Client: This site on precorrin-2 dehydrogenase mixes lysines and arginines with exposed isoleucines and polar loops. How can a minibinder satisfy the charged and polar groups while covering the greasy ones?

The target sequence is: MYPIQLNLTHKTVTIVGGGNIAWRKFTKLKDEAGQIKIVSPTFNERFLNETRGTHIQLIQKCYERGDLDDADLIITATNDATVNQQVRDDAAPTQWVNHTGDRTQSDFYNSLDIEHQGMKISISSEGQSIQQTKVYAAKIKAFLATLEEDNDE

The starting binder is: GIKIDPENKHPELDINGDYTMTVDVEGPENVPIKDVSYNASAEDDLIFVTVTYDDGSSTLIQYDLEEKTFDATLTDKDGNSKPVDVTGTLEEN

A model of the two together, with the target as the first chain:
């Protein structure tokens, strides 16, 4: 995988799904993407209670091919493998897909991110180890806390 | 590595050496398991397990590491999906 930063200010991200997985994906993107469309027949309460912004659309329907028409990035995050696969198959070559259930069908996926005083640190094992990734994150957070102590002197 | 016994409906899965997962999920009646695969994500706190059956049906099992819950959906050979019962364990190695 090639590690990059993406400027999504002028990009549309479409999320297919409305459950806890879709919510986690959405919360990482809500302040980054220019437009976010979320397509699902149902939405969990967090979407209904906490979703705010004119750049965010909740579209209560079953997925259809036309729902991808304006997307730059696509995230499939349903509990239905057939829907997830159909979204992957419907995507144009110019649209980048995160297939949350299958890394081998993804053009991109998230890393574990740490933010400290405006600095971002990204950690990824590319799916090789959840435990090691979390251990690295904890150790890095602990180290970053020592930098705050130095600033207090 | 995944160890698969085609006659065993309760596979024990090694998730990249991090966890041992056991699952008990209802599959299509009298159809053997063809394949089991998984996808693990630290960034999403998720483990997906896909069980594929000889008739072309599949069960997608989702373990949420944050909520510590299993969910499963059976998709039949015609593409129709329904929730199915799942129980299981996830143990740290």
């Amino acid at each position: 995988m090639y590690p990059i930063q993406l400027n999504l200010t002028h990009k549309t991200v479409t999320i297919v799904g409305g459950g806890n997985i879709a919510w986690r994906k959405f919360t990482k993107l809500k302040d980054e993407a220019g437009q976010i469309k979320i397509v699902s027949p149902t939405f969990n309460e967090r979407f209904l209670n906490e979703t705010r912004g004119t750049h965010i659309q909740l579209i209560q329907k079953c997925y259809e091919r036309g729902d991808l028409d304006d997307a730059d990035l696509i995230i499939t995050a349903t509990n239905d493998a057939t829907v997830n696969q159909q979204v992957r198959d419907d995507a144009a070559p110019t649209q980048w897909v995160n297939h949350t259930g299958d890394r081998t069908q993804s053009d991109f996926y998230n890393s574990l991110d740490i933010e400290h005083q405006g600095m971002k640190i990204s950690i990824s094992s590319e799916g090789q180890s959840i435990q090691q990734t979390k251990v690295y994150a904890a150790k890095i957070k602990a180290f970053l806390a020592t930098l705050e102590e130095d600033n207090d002197e | 590595g995944i160890k698969i016994d085609p006659e065993n409906k309760h596979p024990e899965l090694d998730i990249n050496g991090d966890y041992t997962m056991t699952v008990d999920v209802e599959g299509p009646e009298n159809v053997p398991i063809k394949d089991v695969s998984y996808n693990a994500s630290a960034e999403d706190d998720l483990i997906f397990v896909t069980v594929t059956y000889d008739d072309g049906s599949s069960t997608l099992i989702q373990y949420d590491l944050e909520e510590k819950t299993f969910d499963a959906t059976l998709t039949d050979k015609d593409g129709n999906s329904k929730p199915v019962d799942v129980t299981g364990t996830l143990e740290e190695n």

Consultant: The structures and outcomes here are all computed, with no binder made or measured. At the start, binder Glu43, Asp44, Asp45, Asp64 and Glu66 pair with the target's positive charges. Binder Leu46 and Phe48 cover target Ile21, while binder Tyr19, Ala40, Ala42 and Ile47 gather around target Ile130.

Client: What does Ala40Arg do to the binder?

Consultant: It is predicted to weaken binding. Binder Ala40, on a strand, rests against target Ile130 and hydrogen-bonds through its backbone to target Arg103. With arginine, no reliable binding arrangement emerges, perhaps because a long positive side chain is unwelcome near that arginine.

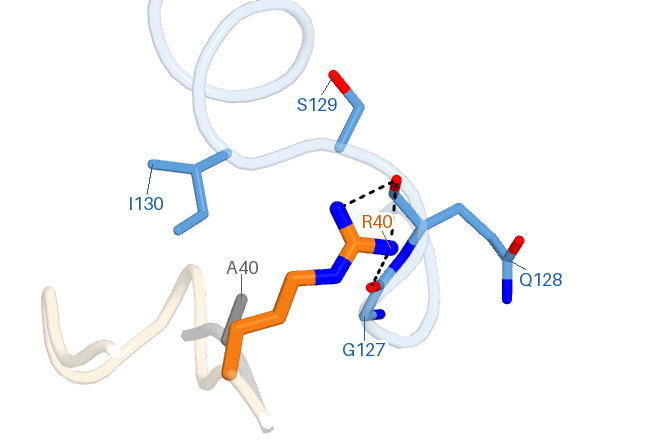
Ala40Arg, with the old side chain gray, the new one orange, and target residues Gly127 to Ile130 blue. Dashes in these pictures mark polar contacts in a single prediction; some don't hold up in repeat predictions, and the text doesn't count them.

Client: And Ala40Leu?

Consultant: Predicted binding is about the same. Leucine keeps alanine's contacts, and gains elsewhere come with losses. The position seems to tolerate some uncharged bulk, but alanine stays.

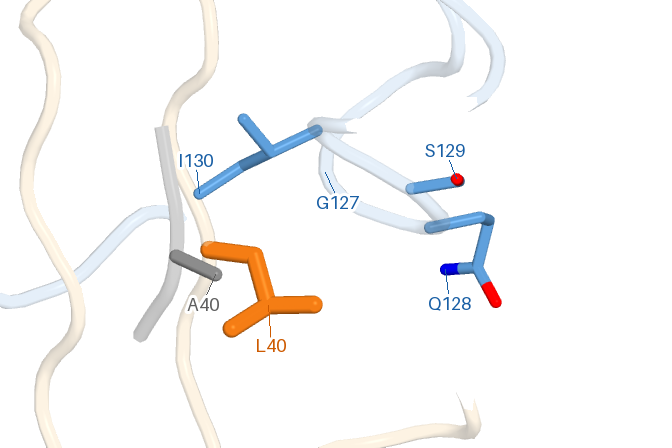
Ala40Leu beside target Gln128, Ser129 and Ile130.

Client: What about Asp14Lys with Tyr19Glu?

Consultant: The pair is expected to make little difference and is not kept. Both are strand positions, and neither residue at 14 steadily contacts the target. Binder Tyr19 lies against target Ile130 and Gln131, whereas glutamate only grazes Gln131. A new hydrogen bond from binder Ser41 to target Arg103 may help compensate.

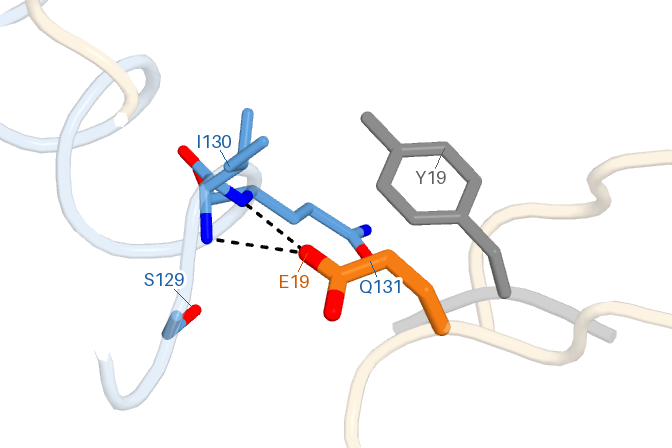
Tyr19Glu near target Ile130 and Gln131.

Client: How does Glu66Ala with Gly79Lys fare?

Consultant: Predicted binding hardly moves, so the starting design stands. Alanine gives up the binder loop's salt bridge from Glu66 to target Arg24, while strand position 79 only brushes target Thr82 either way. That bridge appears dispensable here, possibly because binder Asp64 pairs with the same arginine.

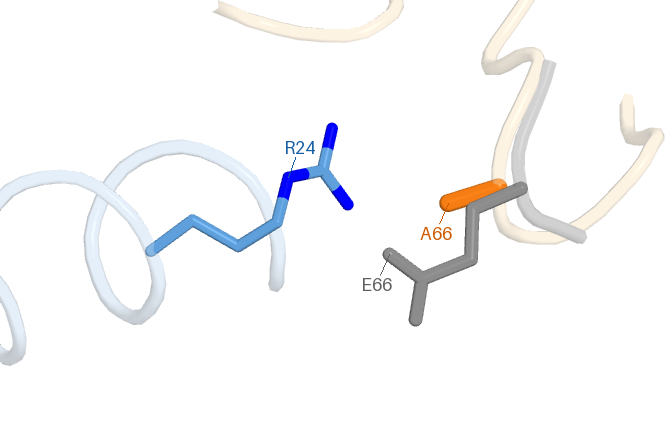
Glu66Ala beside target Arg24.

Client: And Tyr19Ile with Glu43Ile?

Consultant: Together they are expected to hurt, and the binder can no longer be placed with confidence. Binder Glu43, in a loop, ordinarily forms a salt bridge with target Arg103 and nestles against target Asn110 and Ser111. Isoleucine plausibly suits those polar surroundings poorly, but losing the Tyr19 ring may contribute too.

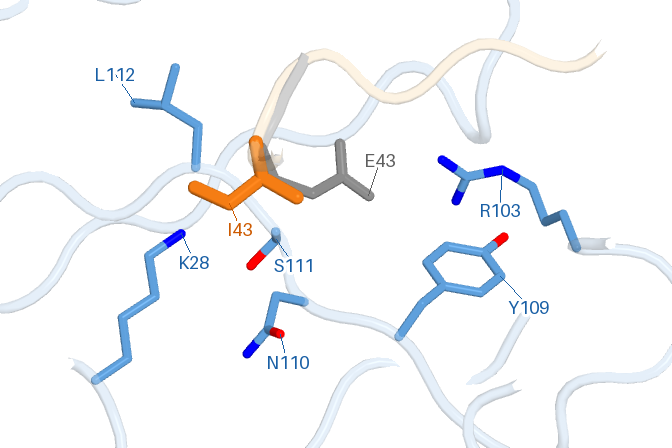
Glu43Ile among target Lys28, Arg103, Asn110 and Ser111.

Client: What happens with Leu60Trp?

Consultant: It is predicted to strengthen binding. Leucine on this binder strand reaches only target Ala81, while tryptophan spreads across target Asn79, Asp80 and Ala81. Its broad ring probably covers that loop more fully. This becomes the best design so far.

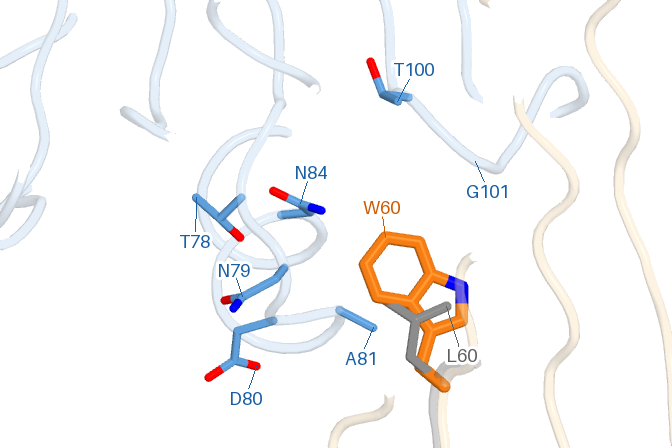
Leu60Trp beside target Asn79, Asp80 and Ala81.

Client: With Trp60 in place, what does Glu43Gln do?

Consultant: Predicted binding is weaker. Glutamine still sits against target Asn110 and Ser111, even adding a hydrogen bond to the Asn110 backbone, but loses the salt bridge to target Arg103. Since the side chains are nearly the same shape, the charge is probably what matters.

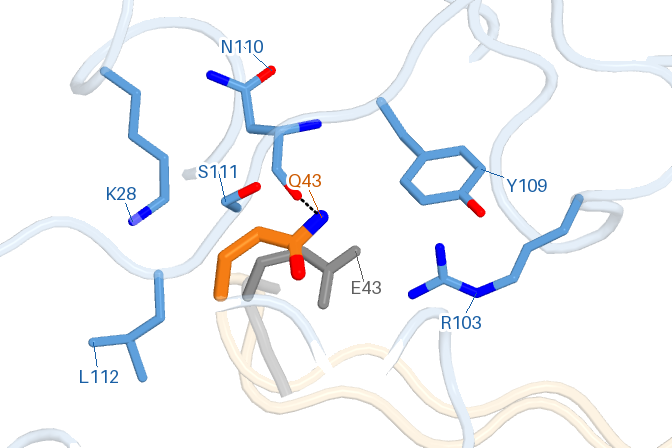
Glu43Gln among target Arg103, Asn110 and Ser111.

Client: And Asn39Leu?

Consultant: It leaves predicted binding much as it was. Asparagine on this binder strand touches target Gly101, and leucine extends the contact to target Asp102 and Arg103. The wider coverage brings no clear benefit, so the mutation is dropped.

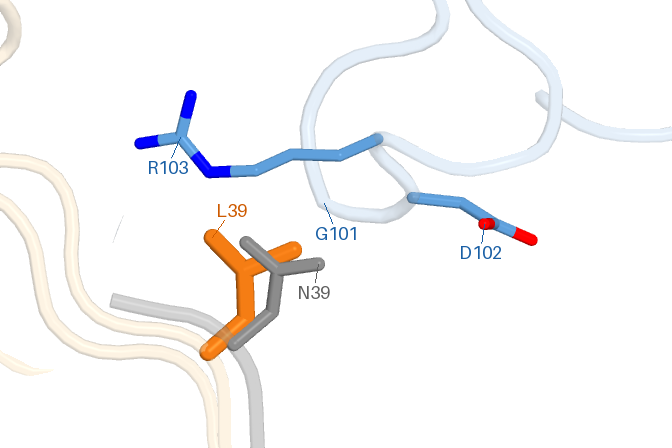
Asn39Leu alongside target Gly101, Asp102 and Arg103.

Client: What about Asn93Gln?

Consultant: No real change in binding is expected, and asparagine stays. Either amide at the binder's C-terminus merely skims target Gln131.

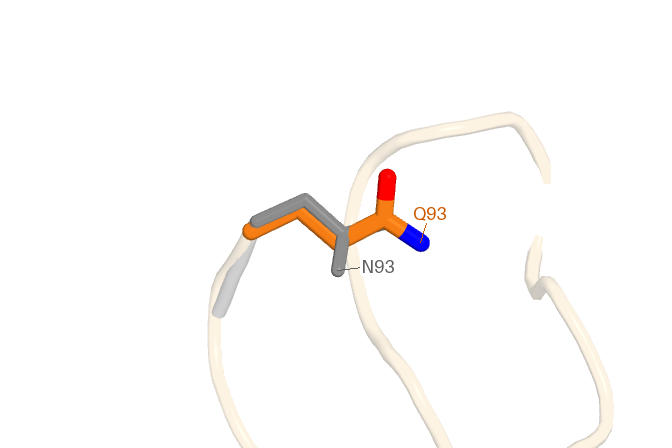
Asn93Gln, with no target residue close enough to draw.

Client: How about Asp18Gln with Asp44Thr?

Consultant: This design is expected to be a far weaker binder, and it has no dependable modelled position on the target. Binder Asp18, on a strand, normally hydrogen-bonds to target Ser129 and the backbone of target Ile130 and Gln131. Binder Asp44, in a loop, forms a salt bridge with target Lys25. Both carboxylates go at once, so the blame cannot be divided.

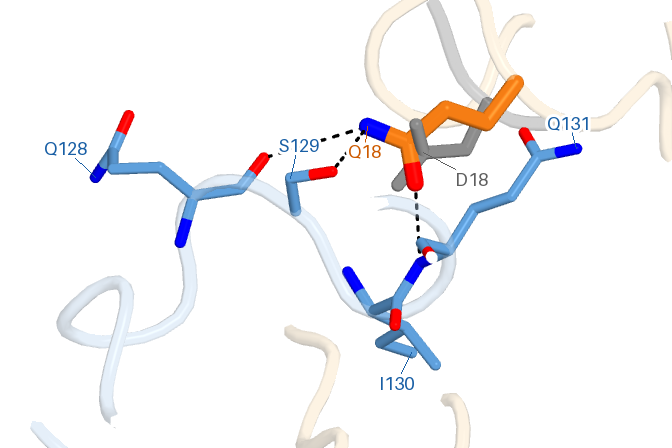
Asp18Gln beside target Ser129, Ile130 and Gln131.

Client: What does Leu65Ala do?

Consultant: It is predicted to diminish binding. This binder loop leucine only grazes target Ile130, and alanine makes no steady contact. So small a loss, alongside gains elsewhere, does not readily explain the result.

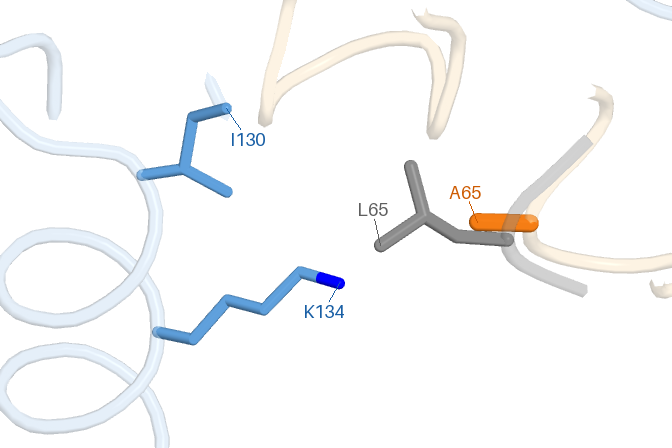
Leu65Ala near target Ile130 and Lys134.

Client: And Asp18His with Phe48Tyr?

Consultant: The combination is expected to hurt. Histidine hydrogen-bonds to target Gln131 but loses aspartate's bonds to target Ser129 and the neighboring backbone. Tyrosine at strand position 48 stays against target Thr100 and Gly101 but lets go of target Ile21. Either loss could be responsible.

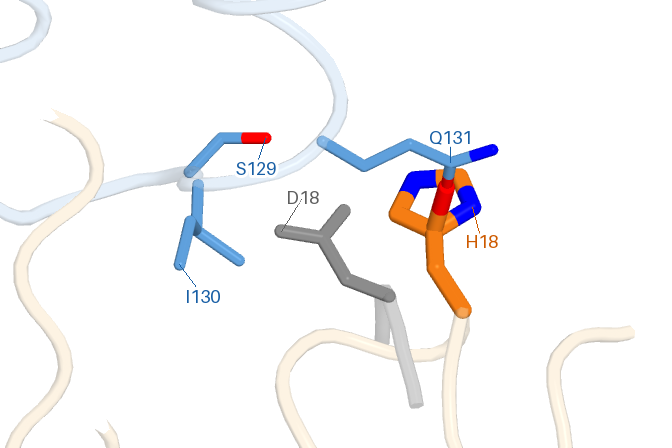
Asp18His beside target Ser129, Ile130 and Gln131.

Client: What about Ser81Lys?

Consultant: Predicted binding is weaker. Serine on this binder strand hydrogen-bonds to target Asp80. Lysine leans on target Asp80 and Thr82 without forming a salt bridge, and binder Thr73 loses its bond to the backbone of target Asn79. A well-placed hydroxyl seems worth more here than an opposite charge nearby.

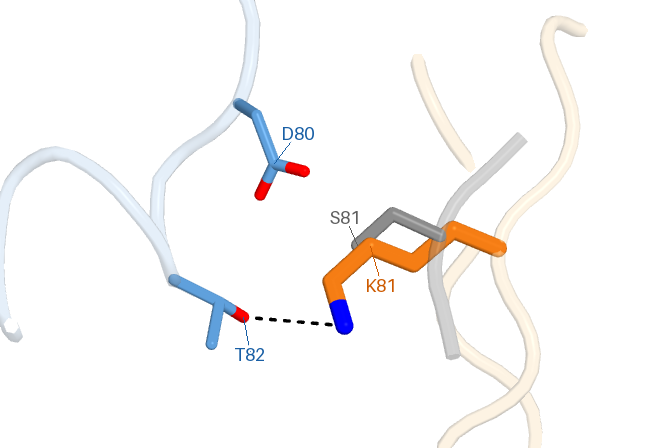
Ser81Lys next to target Asp80 and Thr82.

Client: How does Gln62Ser fare?

Consultant: It is predicted to be roughly neutral and is not kept. Glutamine on this binder strand has only glancing contact with target Ile21 and Asn79, and serine still brushes the latter, so little is lost.

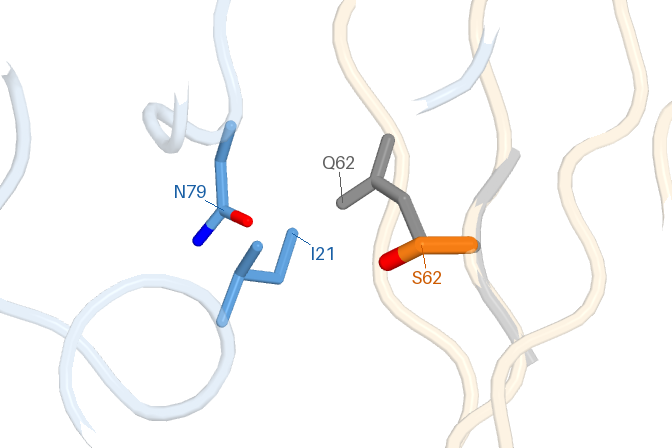
Gln62Ser near target Ile21 and Asn79.

Client: And Ser41Tyr?

Consultant: Expected binding stays level, so serine remains. From its binder strand, serine scarcely reaches target Arg103 and Ile130. Tyrosine lies against target Gly101 and Arg103 and hydrogen-bonds to the Gly101 backbone. The cost of stripping water from these polar groups may cancel the gain.

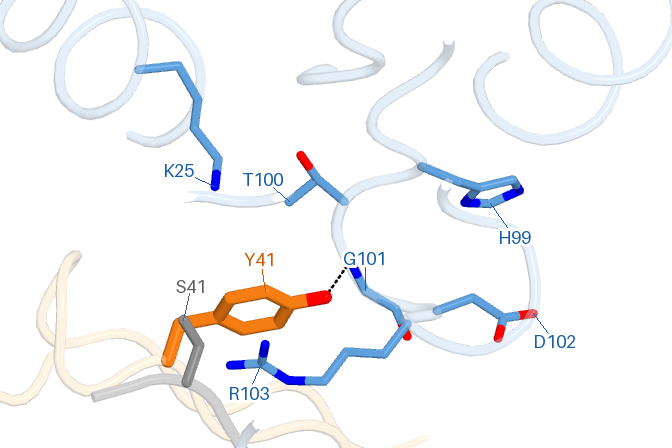
Ser41Tyr alongside target Gly101, Asp102 and Arg103.

Client: What happens with Leu46Phe?

Consultant: It is predicted to boost binding. Leucine on this binder strand contacts target Ile21, and phenylalanine also reaches target Asn20 and Arg24. A flat ring can lie along both isoleucine and arginine, which may explain the gain. Binder Gln62 also picks up a hydrogen bond to the backbone of target Thr78. Phe46 joins Trp60 in the best design so far.

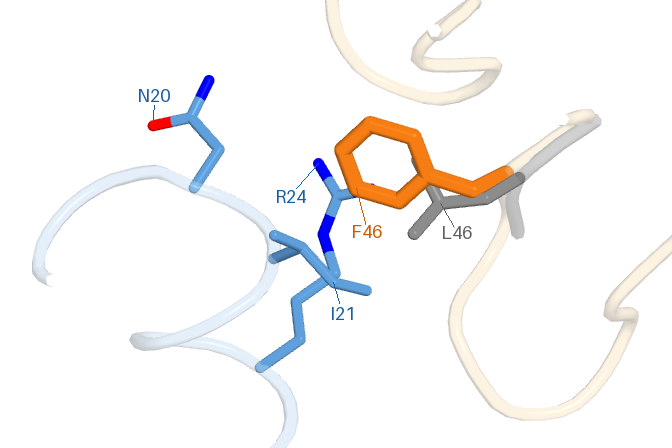
Leu46Phe beside target Asn20, Ile21 and Arg24.

Client: What does Asp18Arg do?

Consultant: It is predicted to weaken binding. Arginine touches target Gln131 but makes none of aspartate's hydrogen bonds. A short carboxylate can accept bonds from backbone amides at the start of a helix, which may be why every design replacing binder Asp18 suffers.

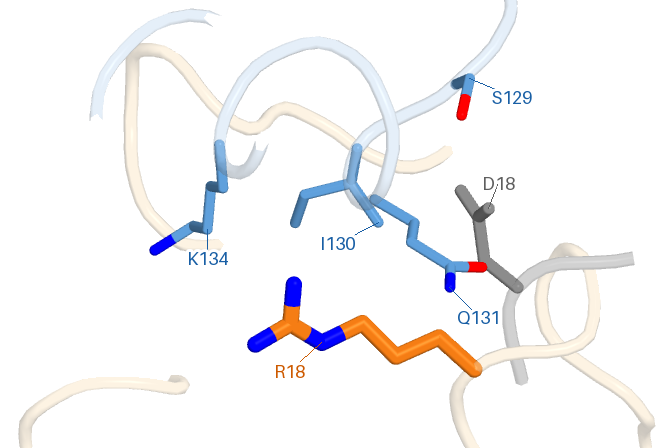
Asp18Arg near target Ser129, Ile130, Gln131 and Lys134.

Client: And Asn39Val with Thr75Ser?

Consultant: These strand mutations are expected to help, and both are kept. Valine stays against target Gly101 and Arg103, though it lacks the hydrogen bond that asparagine now makes to Arg103. Serine preserves threonine's hydrogen bond to target Thr82. Binder Leu65 settles onto target Ile130, but the contacts offer no clear explanation, and neither mutation can be credited alone.

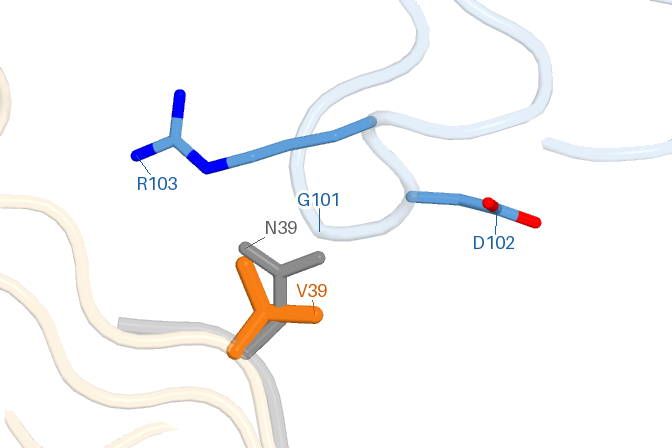
Asn39Val alongside target Gly101, Asp102 and Arg103.

Client: Which design is best overall?

Consultant: The one carrying Asn39Val, Leu46Phe, Leu60Trp and Thr75Ser. It is expected to be a far stronger binder than the start, and its interface is modelled with confidence.

Its sequence is: GIKIDPENKHPELDINGDYTMTVDVEGPENVPIKDVSYVASAEDDFIFVTVTYDDGSSTWIQYDLEEKTFDATLSDKDGNSKPVDVTGTLEEN

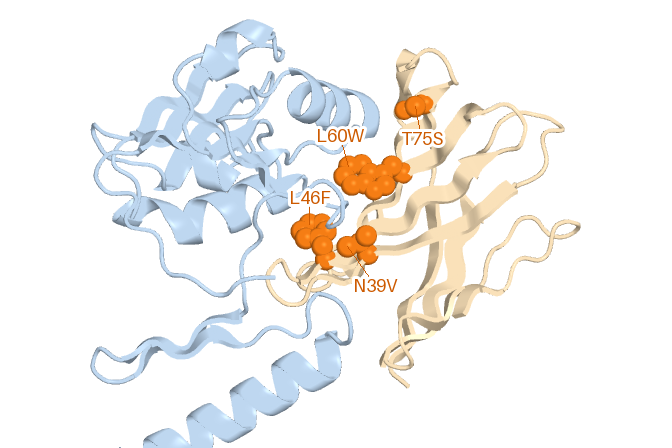
The final complex, with the target pale blue, the binder pale orange and the mutated side chains as orange spheres.

Client: So what does this target want from a binder?

Consultant: The predictions favor precisely placed polar groups alongside broad aromatic rings. They favor binder Asp18 against target Ser129 to Gln131, binder Glu43 paired with target Arg103, and the small hydroxyl of binder Ser81 at target Asp80. For coverage, they favor binder Phe46 over target Ile21 and Arg24, and binder Trp60 over target Asn79 to Ala81. They also support keeping binder Leu65 and taking Val39 and Ser75 together. Binder Asp44 and Phe48 look worth retaining, though neither is changed alone.

On the binder, the predictions disfavor arginine at 18 or 40, lysine at 81, and removing the charge at 43. Extra contact alone, as with Leu39 or Tyr41, brings no predicted gain.